The starting design is a 77-residue helical minibinder set against the 3',5'-cyclic adenosine monophosphate phosphodiesterase CpdA from Eubacteriales.

Target sequence, possibly one domain of the protein: MALFAISDLHFGTGINKTMDVFGYKWVNHVEKTIENWKDTVTTDDTVIIPGDISWGNNLDEAKSDLDLIDSLPGRKIMLMGNHDYWWQSLSKVCAAYPNILFLQNNYYMYEDMAICGTRGWVCPNSVKFTKEDEKVYNREQLRLKLSLDAAIKSGHGEKIMVVFHYPPVNENHDRSGFINILEQYSEVKKVIYGHIHGISSDSEIFEGLHNGIDYSLVSSDFLNFKPITIEI

Starting binder: QRFSDAELIREGREQLERNPSPGQPLSSFSHFDTPRGRAIEDQLYERRRAWLAERGIDAADEAVEAQMPAIFREFLQ

Predicted complex (target, then binder):
């Protein structure tokens, strides 16, 4: 039983929305993702999908994307991204897809590890950070705590992996409220996140070990549309 | 709600400013969490597709990949 991750699938099959307007790397990205997933993931494995899963505005529009993902090998743990408008309430998505695990103010177990997380938001930065951004940024910190505390209170929080959609740092890798929270929980060992695209070879990515926590970017184009093994 | 081309381009520029991640391409991957933000994002996507078609630019062509950053900057002008 292995653990994989891949974010930012950006499927849009139900509304014929493609990603190729953003460049050649996205040509046939749905087919590439499916092929690589089937070649890599077995029915006994778990795949974490940190947001931006479907362009559908509601469950009807997202249906072909979600049915397709539901049919792929392995157990799926999904987190909401900023484009997942079909994810209107936890109870509705759980009822529609009882075999998919939806991460929202809760946690799920992978072996002896708790999978916690929240969407996140843009962190304070020198480019642009509005009062509206600050409200969402603060709310997402509370949601992170809710998820972490749910695992701890249940007695399942001895080892924790945290999942974000947004990076938990700004463009300068400055310390954020998310980092402050993560470091208050000694149980947190691993963090993954998505959202960032178009990474060049000269880009500095917030990855690797920082104060005892290992960080990884798992956006689909960064992974060449192949789920990556998460080592614990 | 429908937005004019000028409004869409202005919003696209503001979205880029709000996304501080280095190396991220100019795109409609905005993080607007509202019905207005979604409408802007959808219309920017369609505006971009139409704009590329009008200029005979095939974004899906591997030969164009190196020019895509400059092309997207022009789209937002």
């Amino acid at each position: 039983m292995a653990l994989f991750a891949i974010s930012d699938l950006h499927f849009g099959t139900g509304i014929n929305k493609t990603m190729d307007v953003f460049g050649y790397k996205w040509v046939n990205h749905v087919e590439k993702t499916i092929e690589n997933w089937k070649d890599t993931v077995t029915t006994d494995d778990t795949v974490i999908i940190p947001g931006d899963i479907s362009w559908g505005n509601n469950l009807d529009e997202a249906k072909s994307d979600l049915d397709l993902i539901d049919s792929l090998p392995g157990r799926k743990i999904m987190l909401m991204g900023n484009h997942d408008y079909w994810w209107q309430s936890l109870s509705k998505v759980c009822a529609a897809y009882p075999n998919i695990l939806f991460l929202q103010n809760n946690y799920y177990m992978y072996e002896d590890m708790a999978i916690c997380g929240t969407r996140g938001w843009v962190c304070p930065n020198s480019v642009k950070f509005t009062k509206e951004d600050e409200k969402v940024y603060n709310r997402e910190q509370l949601r992170l705590k809710l998820s972490l505390d749910a695992a701890i209170k249940s007695g399942h929080g001895e080892k924790i992996m945290v999942v974000f959609h947004y990076p938990p740092v700004n463009e300068n890798h400055d310390r954020s409220g998310f980092i402050n929270i993560l470091e208050q929980y000694s149980e947190v060992k691993k963090v993954i996140y998505g959202h960032i695209h178009g990474i060049s070879s000269d880009s500095e990515i917030f990855e690797g070990l920082h104060n005892g926590i290992d960080y990884s970017l798992v956006s689909s184009d960064f992974l060449n549309f192949k789920p990556i093994t998460i080592e614990i | 709600q429908r937005f004019s081309d000028a409004e869409l381009i202005r919003e696209g520029r503001e979205q880029l400013e709000r996304n501080p991640s280095p190396g991220q391409p100019l795109s409609s991957f905005s993080h607007f969490d509202t019905p207005r933000g979604r409408a802007i994002e959808d219309q920017l996507y369609e505006r971009r597709r139409a704009w590329l078609a009008e200029r005979g630019i095939d974004a899906a062509d591997e030969a164009v990949e190196a020019q895509m950053p400059a092309i997207f900057r022009e789209f937002l002008q």

Binder helix 3 runs along target K17, V21, F22, H83 and Y85. The loop after helix 1 meets target E171, I196 and H197, and helix 4 rests on target Y24. All structures and outcomes here are computed predictions, unverified by experiment.

Each round alters the working design, meaning the best so far, and substitutions carry forward only if predicted binding improves. Residues belong to the binder unless marked as the target's.

What does S21F/E41R do to the starting design?

Result: Predicted binding is far weaker. Loop residue S21 lay against target I196, and E41 in helix 3 hydrogen-bonded to target H83. The variant cannot be placed reliably, so its contacts offer no explanation.

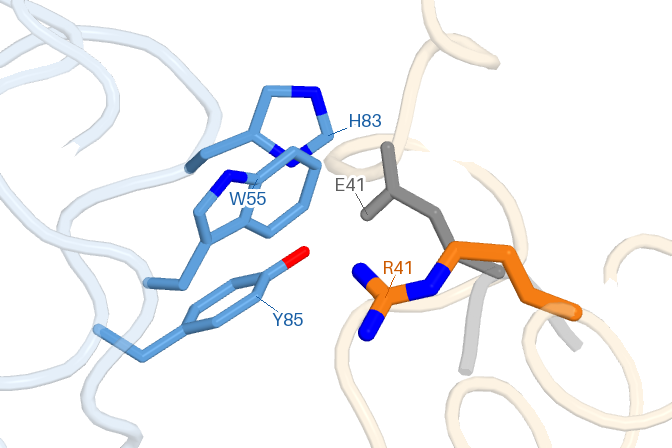
E41R beside target W55, H83 and Y85, with the old side chain gray, the new one orange and target residues blue. Dashes in these pictures mark polar contacts in a single prediction; the text follows the consensus of the predictions, so the two can differ.

How does P20I/E41Y fare?

Result: Predicted affinity falls sharply. The pair replaces a loop proline resting on target E171 and the glutamate bonded to target H83. No dependable binding position emerges, and either substitution could be responsible.

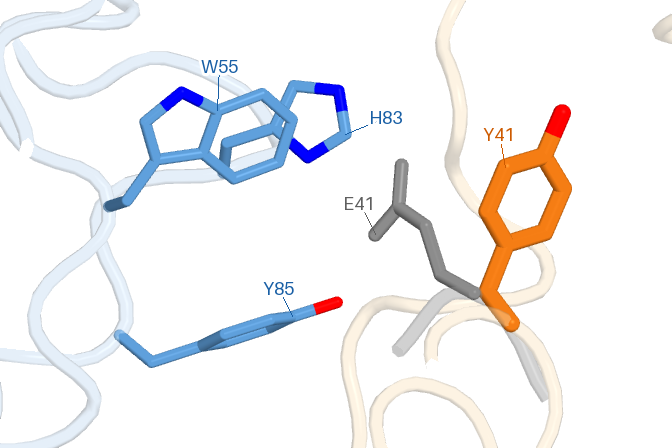
E41Y near target W55, H83 and Y85, with the variant overlaid on the earlier pose.

What comes of P25Y/F29L, both in helix 2?

Result: Predicted binding is essentially unchanged, so the starting design stays. Y25 meets target F22, where proline met target H197. F29 only grazed the target and L29 makes no lasting contact, so the pair may simply trade comparable interactions.

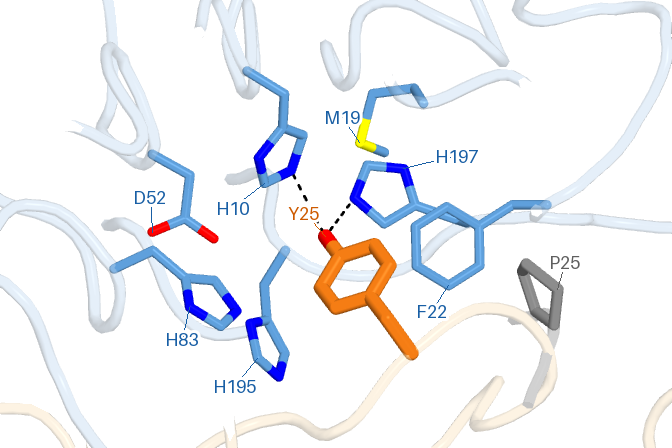
P25Y near target M19, F22 and H197, with the old binder overlaid on the new pose.

What happens with E17A/E41R?

Result: Predicted affinity rises, and this becomes the working design. A17 in helix 1 settles against target K128. Where glutamate reached only target H83, R41 hydrogen-bonds to target N57 and the backbones of target W55 and H83, and lies against target Y85. Arginine's reach and hydrogen-bond donors plausibly outweigh repulsion from nearby target K17, though A17 may share the credit.

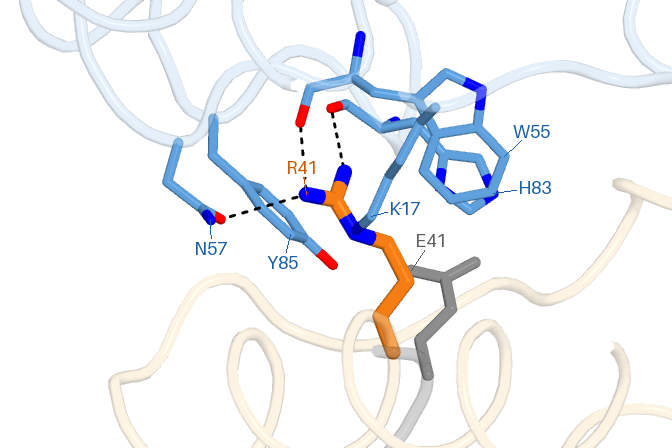
E41R among target K17, W55, N57, H83 and Y85.

What about A17R/R41E?

Result: Predicted binding is much weaker. R17 puts a positive charge beside target K128, while E41 touches target H83 without arginine's hydrogen bonds. Both the repulsion and the lost network probably contribute.

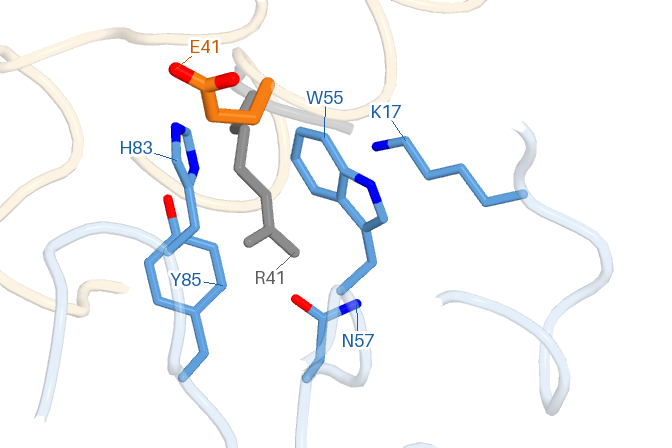
R41E among target K17, W55, N57, H83 and Y85.

How does the design respond to F32W/R38Q?

Result: Predicted affinity drops steeply. Loop residue F32 sat against target W121 and E132, and R38 in helix 3 against target Y85. A larger ring or shorter side chain might spoil these fits, but the variant's placement is too uncertain to tell.

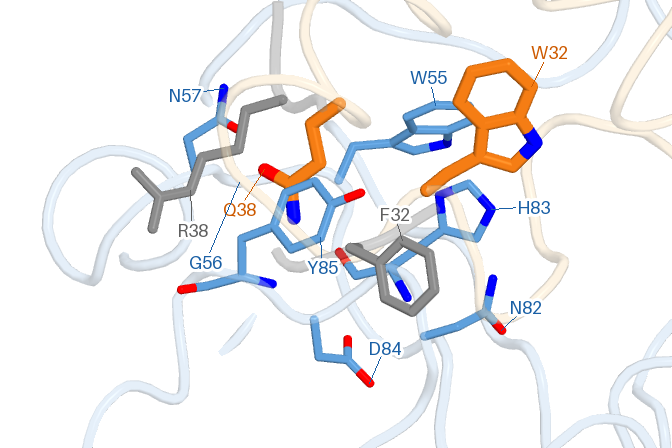
F32W/R38Q near target W55, N57 and Y85, with the variant overlaid on the earlier pose.

What is the effect of Q24T/R38Y?

Result: Predicted binding weakens greatly. Loop residue T24 keeps the backbone hydrogen bond to target H197, while Y38 leaves target Y85 for target N82 and H83. Elsewhere, F32 loses target W121 and D33 loses target Y85, suggesting that the new contacts unsettle the neighboring loop.

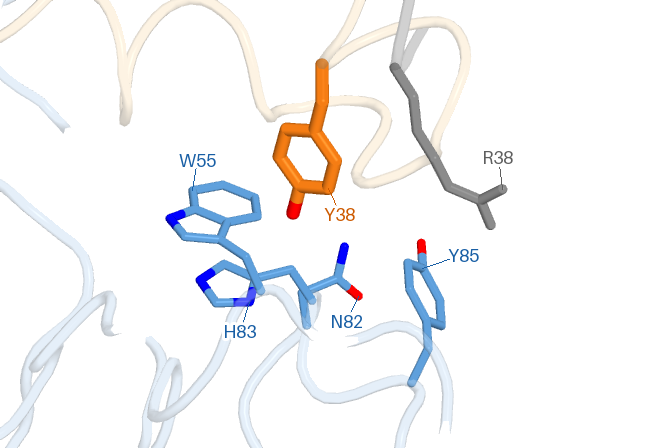
R38Y near target N82, H83 and Y85, with the old binder overlaid on the new pose.

What does L26V/E65D do?

Result: There is a large fall in predicted affinity. L26 in helix 2 touched target F22, and E65 in helix 4 touched target Y24. The shorter replacements may not reach these rings, although there is no trustworthy pose to confirm it.

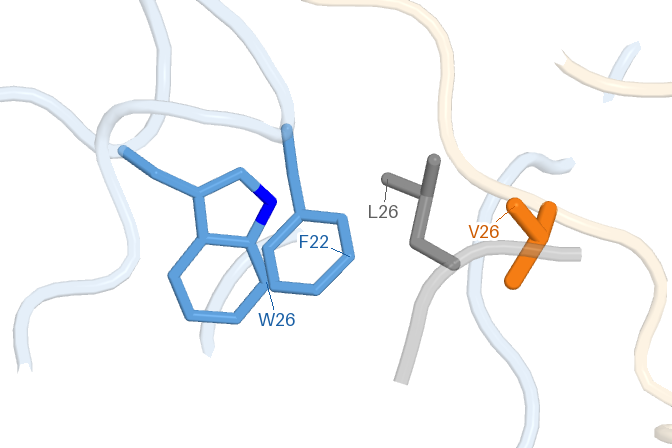
L26V beside target F22 and W26.

How does E14R/A17Q in helix 1 turn out?

Result: Predicted binding is far weaker. E14 brushed target K128, and A17 rested against it. Reversing a charge near that lysine could be unfavorable, but the variant's position is unresolved.

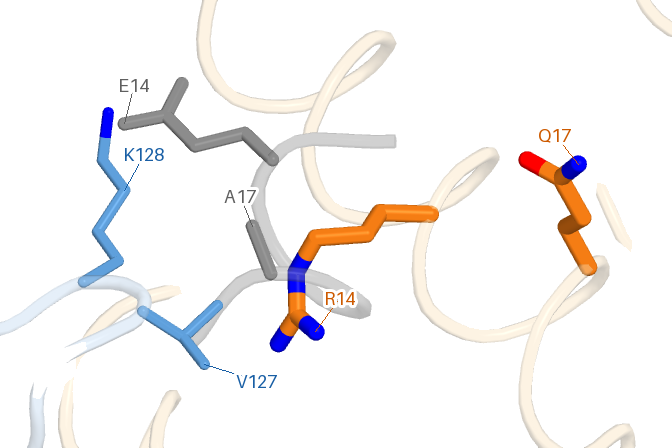
E14R/A17Q near target V127 and K128, with the variant overlaid on the earlier pose.

What follows from D33M/A60I?

Result: Predicted affinity falls a long way. Both positions are in loops, with D33 formerly against target Y85 and A60 skimming target D20, Y24 and V27. The variant has no credible placement, leaving the cause open.

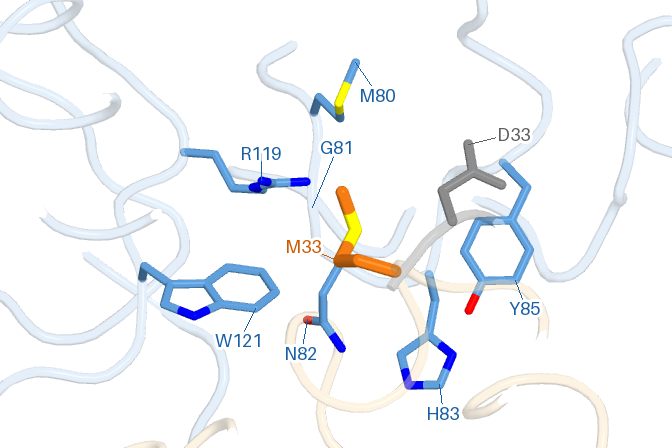
D33M near target Y85, R119 and W121, with the variant overlaid on the earlier pose.

What if the substitutions are S21I/Q24F?

Result: Predicted binding is much weaker. S21 lightly touched target I196 and H197, and Q24 shared a backbone hydrogen bond with the latter. The bulkier pair may distort this loop, though its new contacts cannot be established.

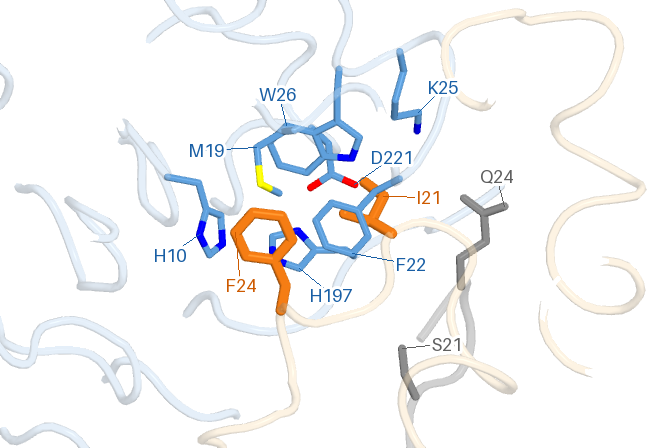
S21I/Q24F near target M19, F22 and H197, with the variant overlaid on the earlier pose.

Where does G23E/S30A lead?

Result: Predicted affinity declines sharply. These loop residues made only glancing contact, G23 around target G198 and S30 with target N82. Glycine may allow a turn that glutamate cannot, but without a reliable pose this is conjecture.

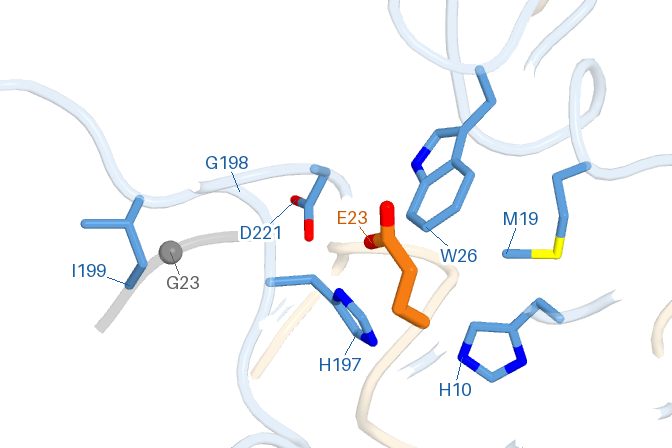
G23E near target H197, G198 and I199, with the variant overlaid on the earlier pose.

How does S21F/R48Y fare?

Result: Predicted binding is stronger, and both substitutions join the working design. Where serine hardly reached the target, F21 fits against target P167, N170, E171 and I196. Y48 in helix 3 preserves arginine's contacts with target V21 and F22, including the hydrogen bond to the V21 backbone.

Covering a partly nonpolar patch with the F21 ring is a plausible gain, but this round does not isolate it. F21 and R41 also appeared together in the first round, so their value seems to depend on the surrounding sequence.

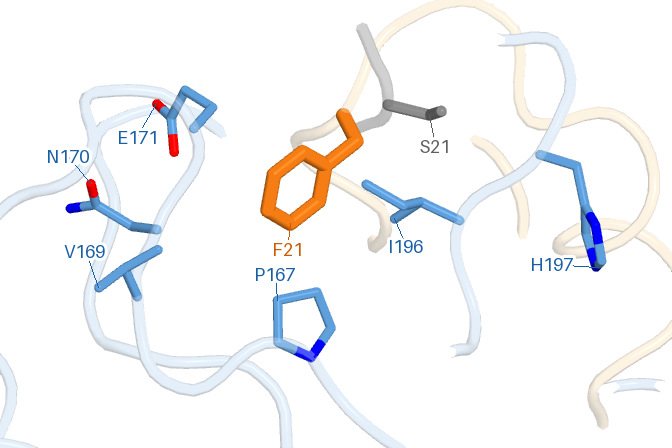
S21F among target P167, N170, E171 and I196.

What happens with R18M/L26E?

Result: Predicted affinity falls heavily. M18 in helix 1 gives up the salt bridge to target D133. L26 had nestled among target H10, M19, F22 and H197, of which E26 retains only F22. A carboxylate probably suits this partly hydrophobic site poorly.

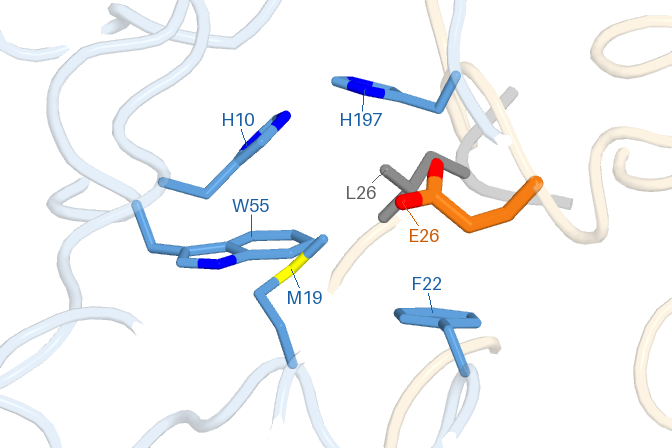
L26E among target H10, M19, F22, W55 and H197.

What comes of P20Q/D33Y?

Result: Predicted binding is far weaker. P20 lay against target V122, N125, V127 and E171, whereas Q20 meets target N125 and N170. Y33 stays on target Y85. Losing proline's rigidity and its contact with the valines may matter, though Y33 could also contribute.

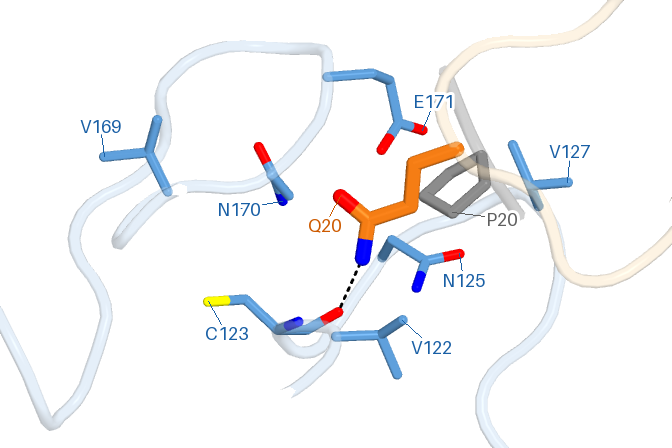
P20Q among target V122, N125, V127, N170 and E171.

What does R18W/D33F do?

Result: Predicted affinity is greatly reduced. W18 still touches target K128, but a neutral hydrogen bond replaces the salt bridge to target D133. F33 adds contact with target M80 and D84, while S30 and H31 lose their hydrogen bonds to target N82 and Y85. Extra aromatic surface apparently fails to repay these polar losses.

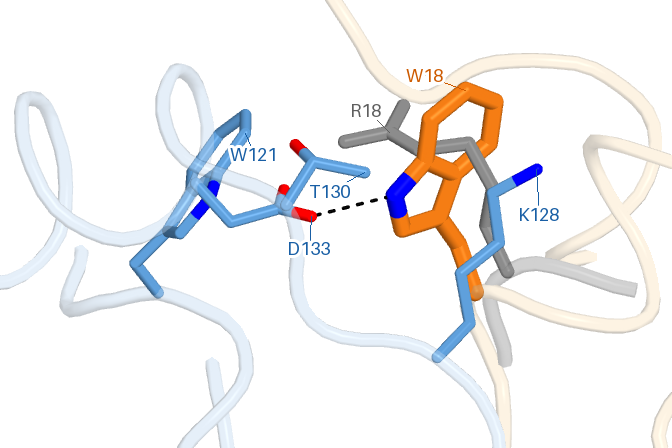
R18W beside target W121, K128, T130 and D133.

How does Q24S/R41Q turn out?

Result: Predicted binding is weaker. S24 loses target I196 and the hydrogen bond to the backbone of target H197. Q41 bonds to target H83 and Y85, but no longer to target N57 or the backbone of target W55. Both replacements may be too short to keep the earlier network.

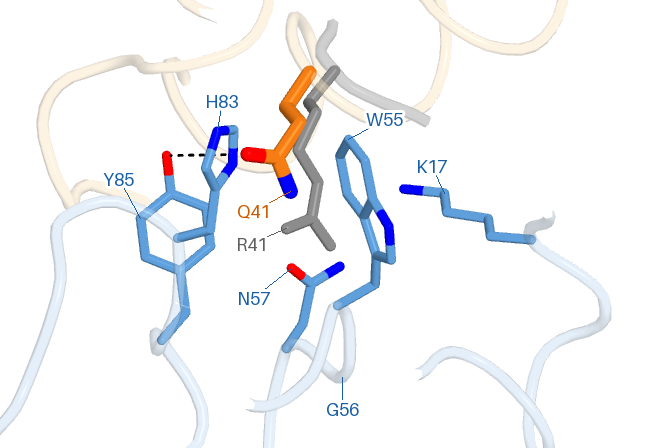
R41Q among target W55, N57, H83 and Y85.

What is the effect of N19D/T34S?

Result: Predicted affinity rises, and both loop substitutions are kept. N19 had no persistent contact in the working design, whereas D19 hydrogen-bonds to target H195. Position 34 stays clear of the target with either residue. A carboxylate is a good partner for histidine, making D19 the likelier contributor, though an indirect effect of S34 is possible.

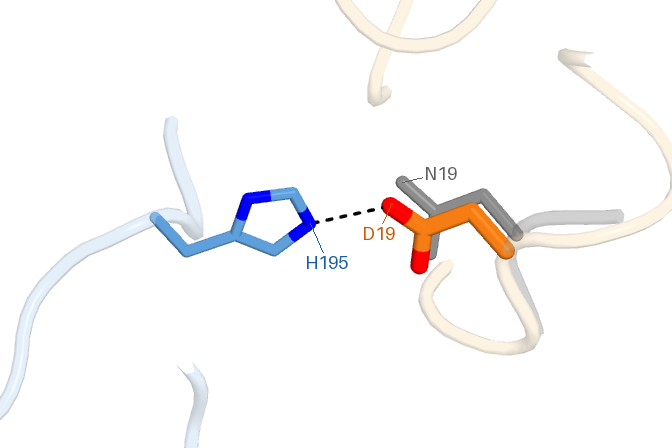
N19D beside target H195.

The best design overall carries E17A/N19D/S21F/T34S/E41R/R48Y. Its predicted binding is far stronger than the starting design's, and its interface is modelled with confidence.

Final binder: QRFSDAELIREGREQLARDPFPGQPLSSFSHFDSPRGRAIRDQLYERYRAWLAERGIDAADEAVEAQMPAIFREFLQ

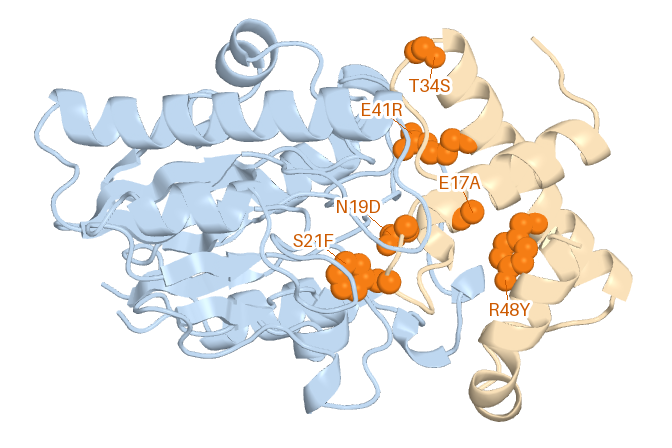
The whole final complex, with the target pale blue, the binder pale orange and side chains that differ from the start as orange spheres.

What does this target want from a binder?

Because substitutions came in pairs, preferences at single positions are inferences. The predictions favor a long hydrogen-bond donor, arginine, at position 41 to reach target W55, N57 and H83. They also favor arginine at 18 opposite target D133, aspartate at 19 beside target H195, and glutamine at 24 for the backbone of target H197.

For nonpolar contact, they favor proline at 20 against target V122 and V127, leucine at 26 against target M19 and F22, and, in this sequence context, phenylalanine at 21 against target P167 and I196. Aromatic F32 covers target W121, and R38 lies along target Y85. Further along helix 3, D42 pairs with target K17 while Y45 and Y48 cover target V21, although positions 42 and 45 were never varied.

The predictions argue against positive charge at 14 or 17 near target K128, a shorter or charged side chain at 26, and added bulk in the loop at 32 and 33. They favor new contacts that leave the main salt bridges and backbone hydrogen bonds in place.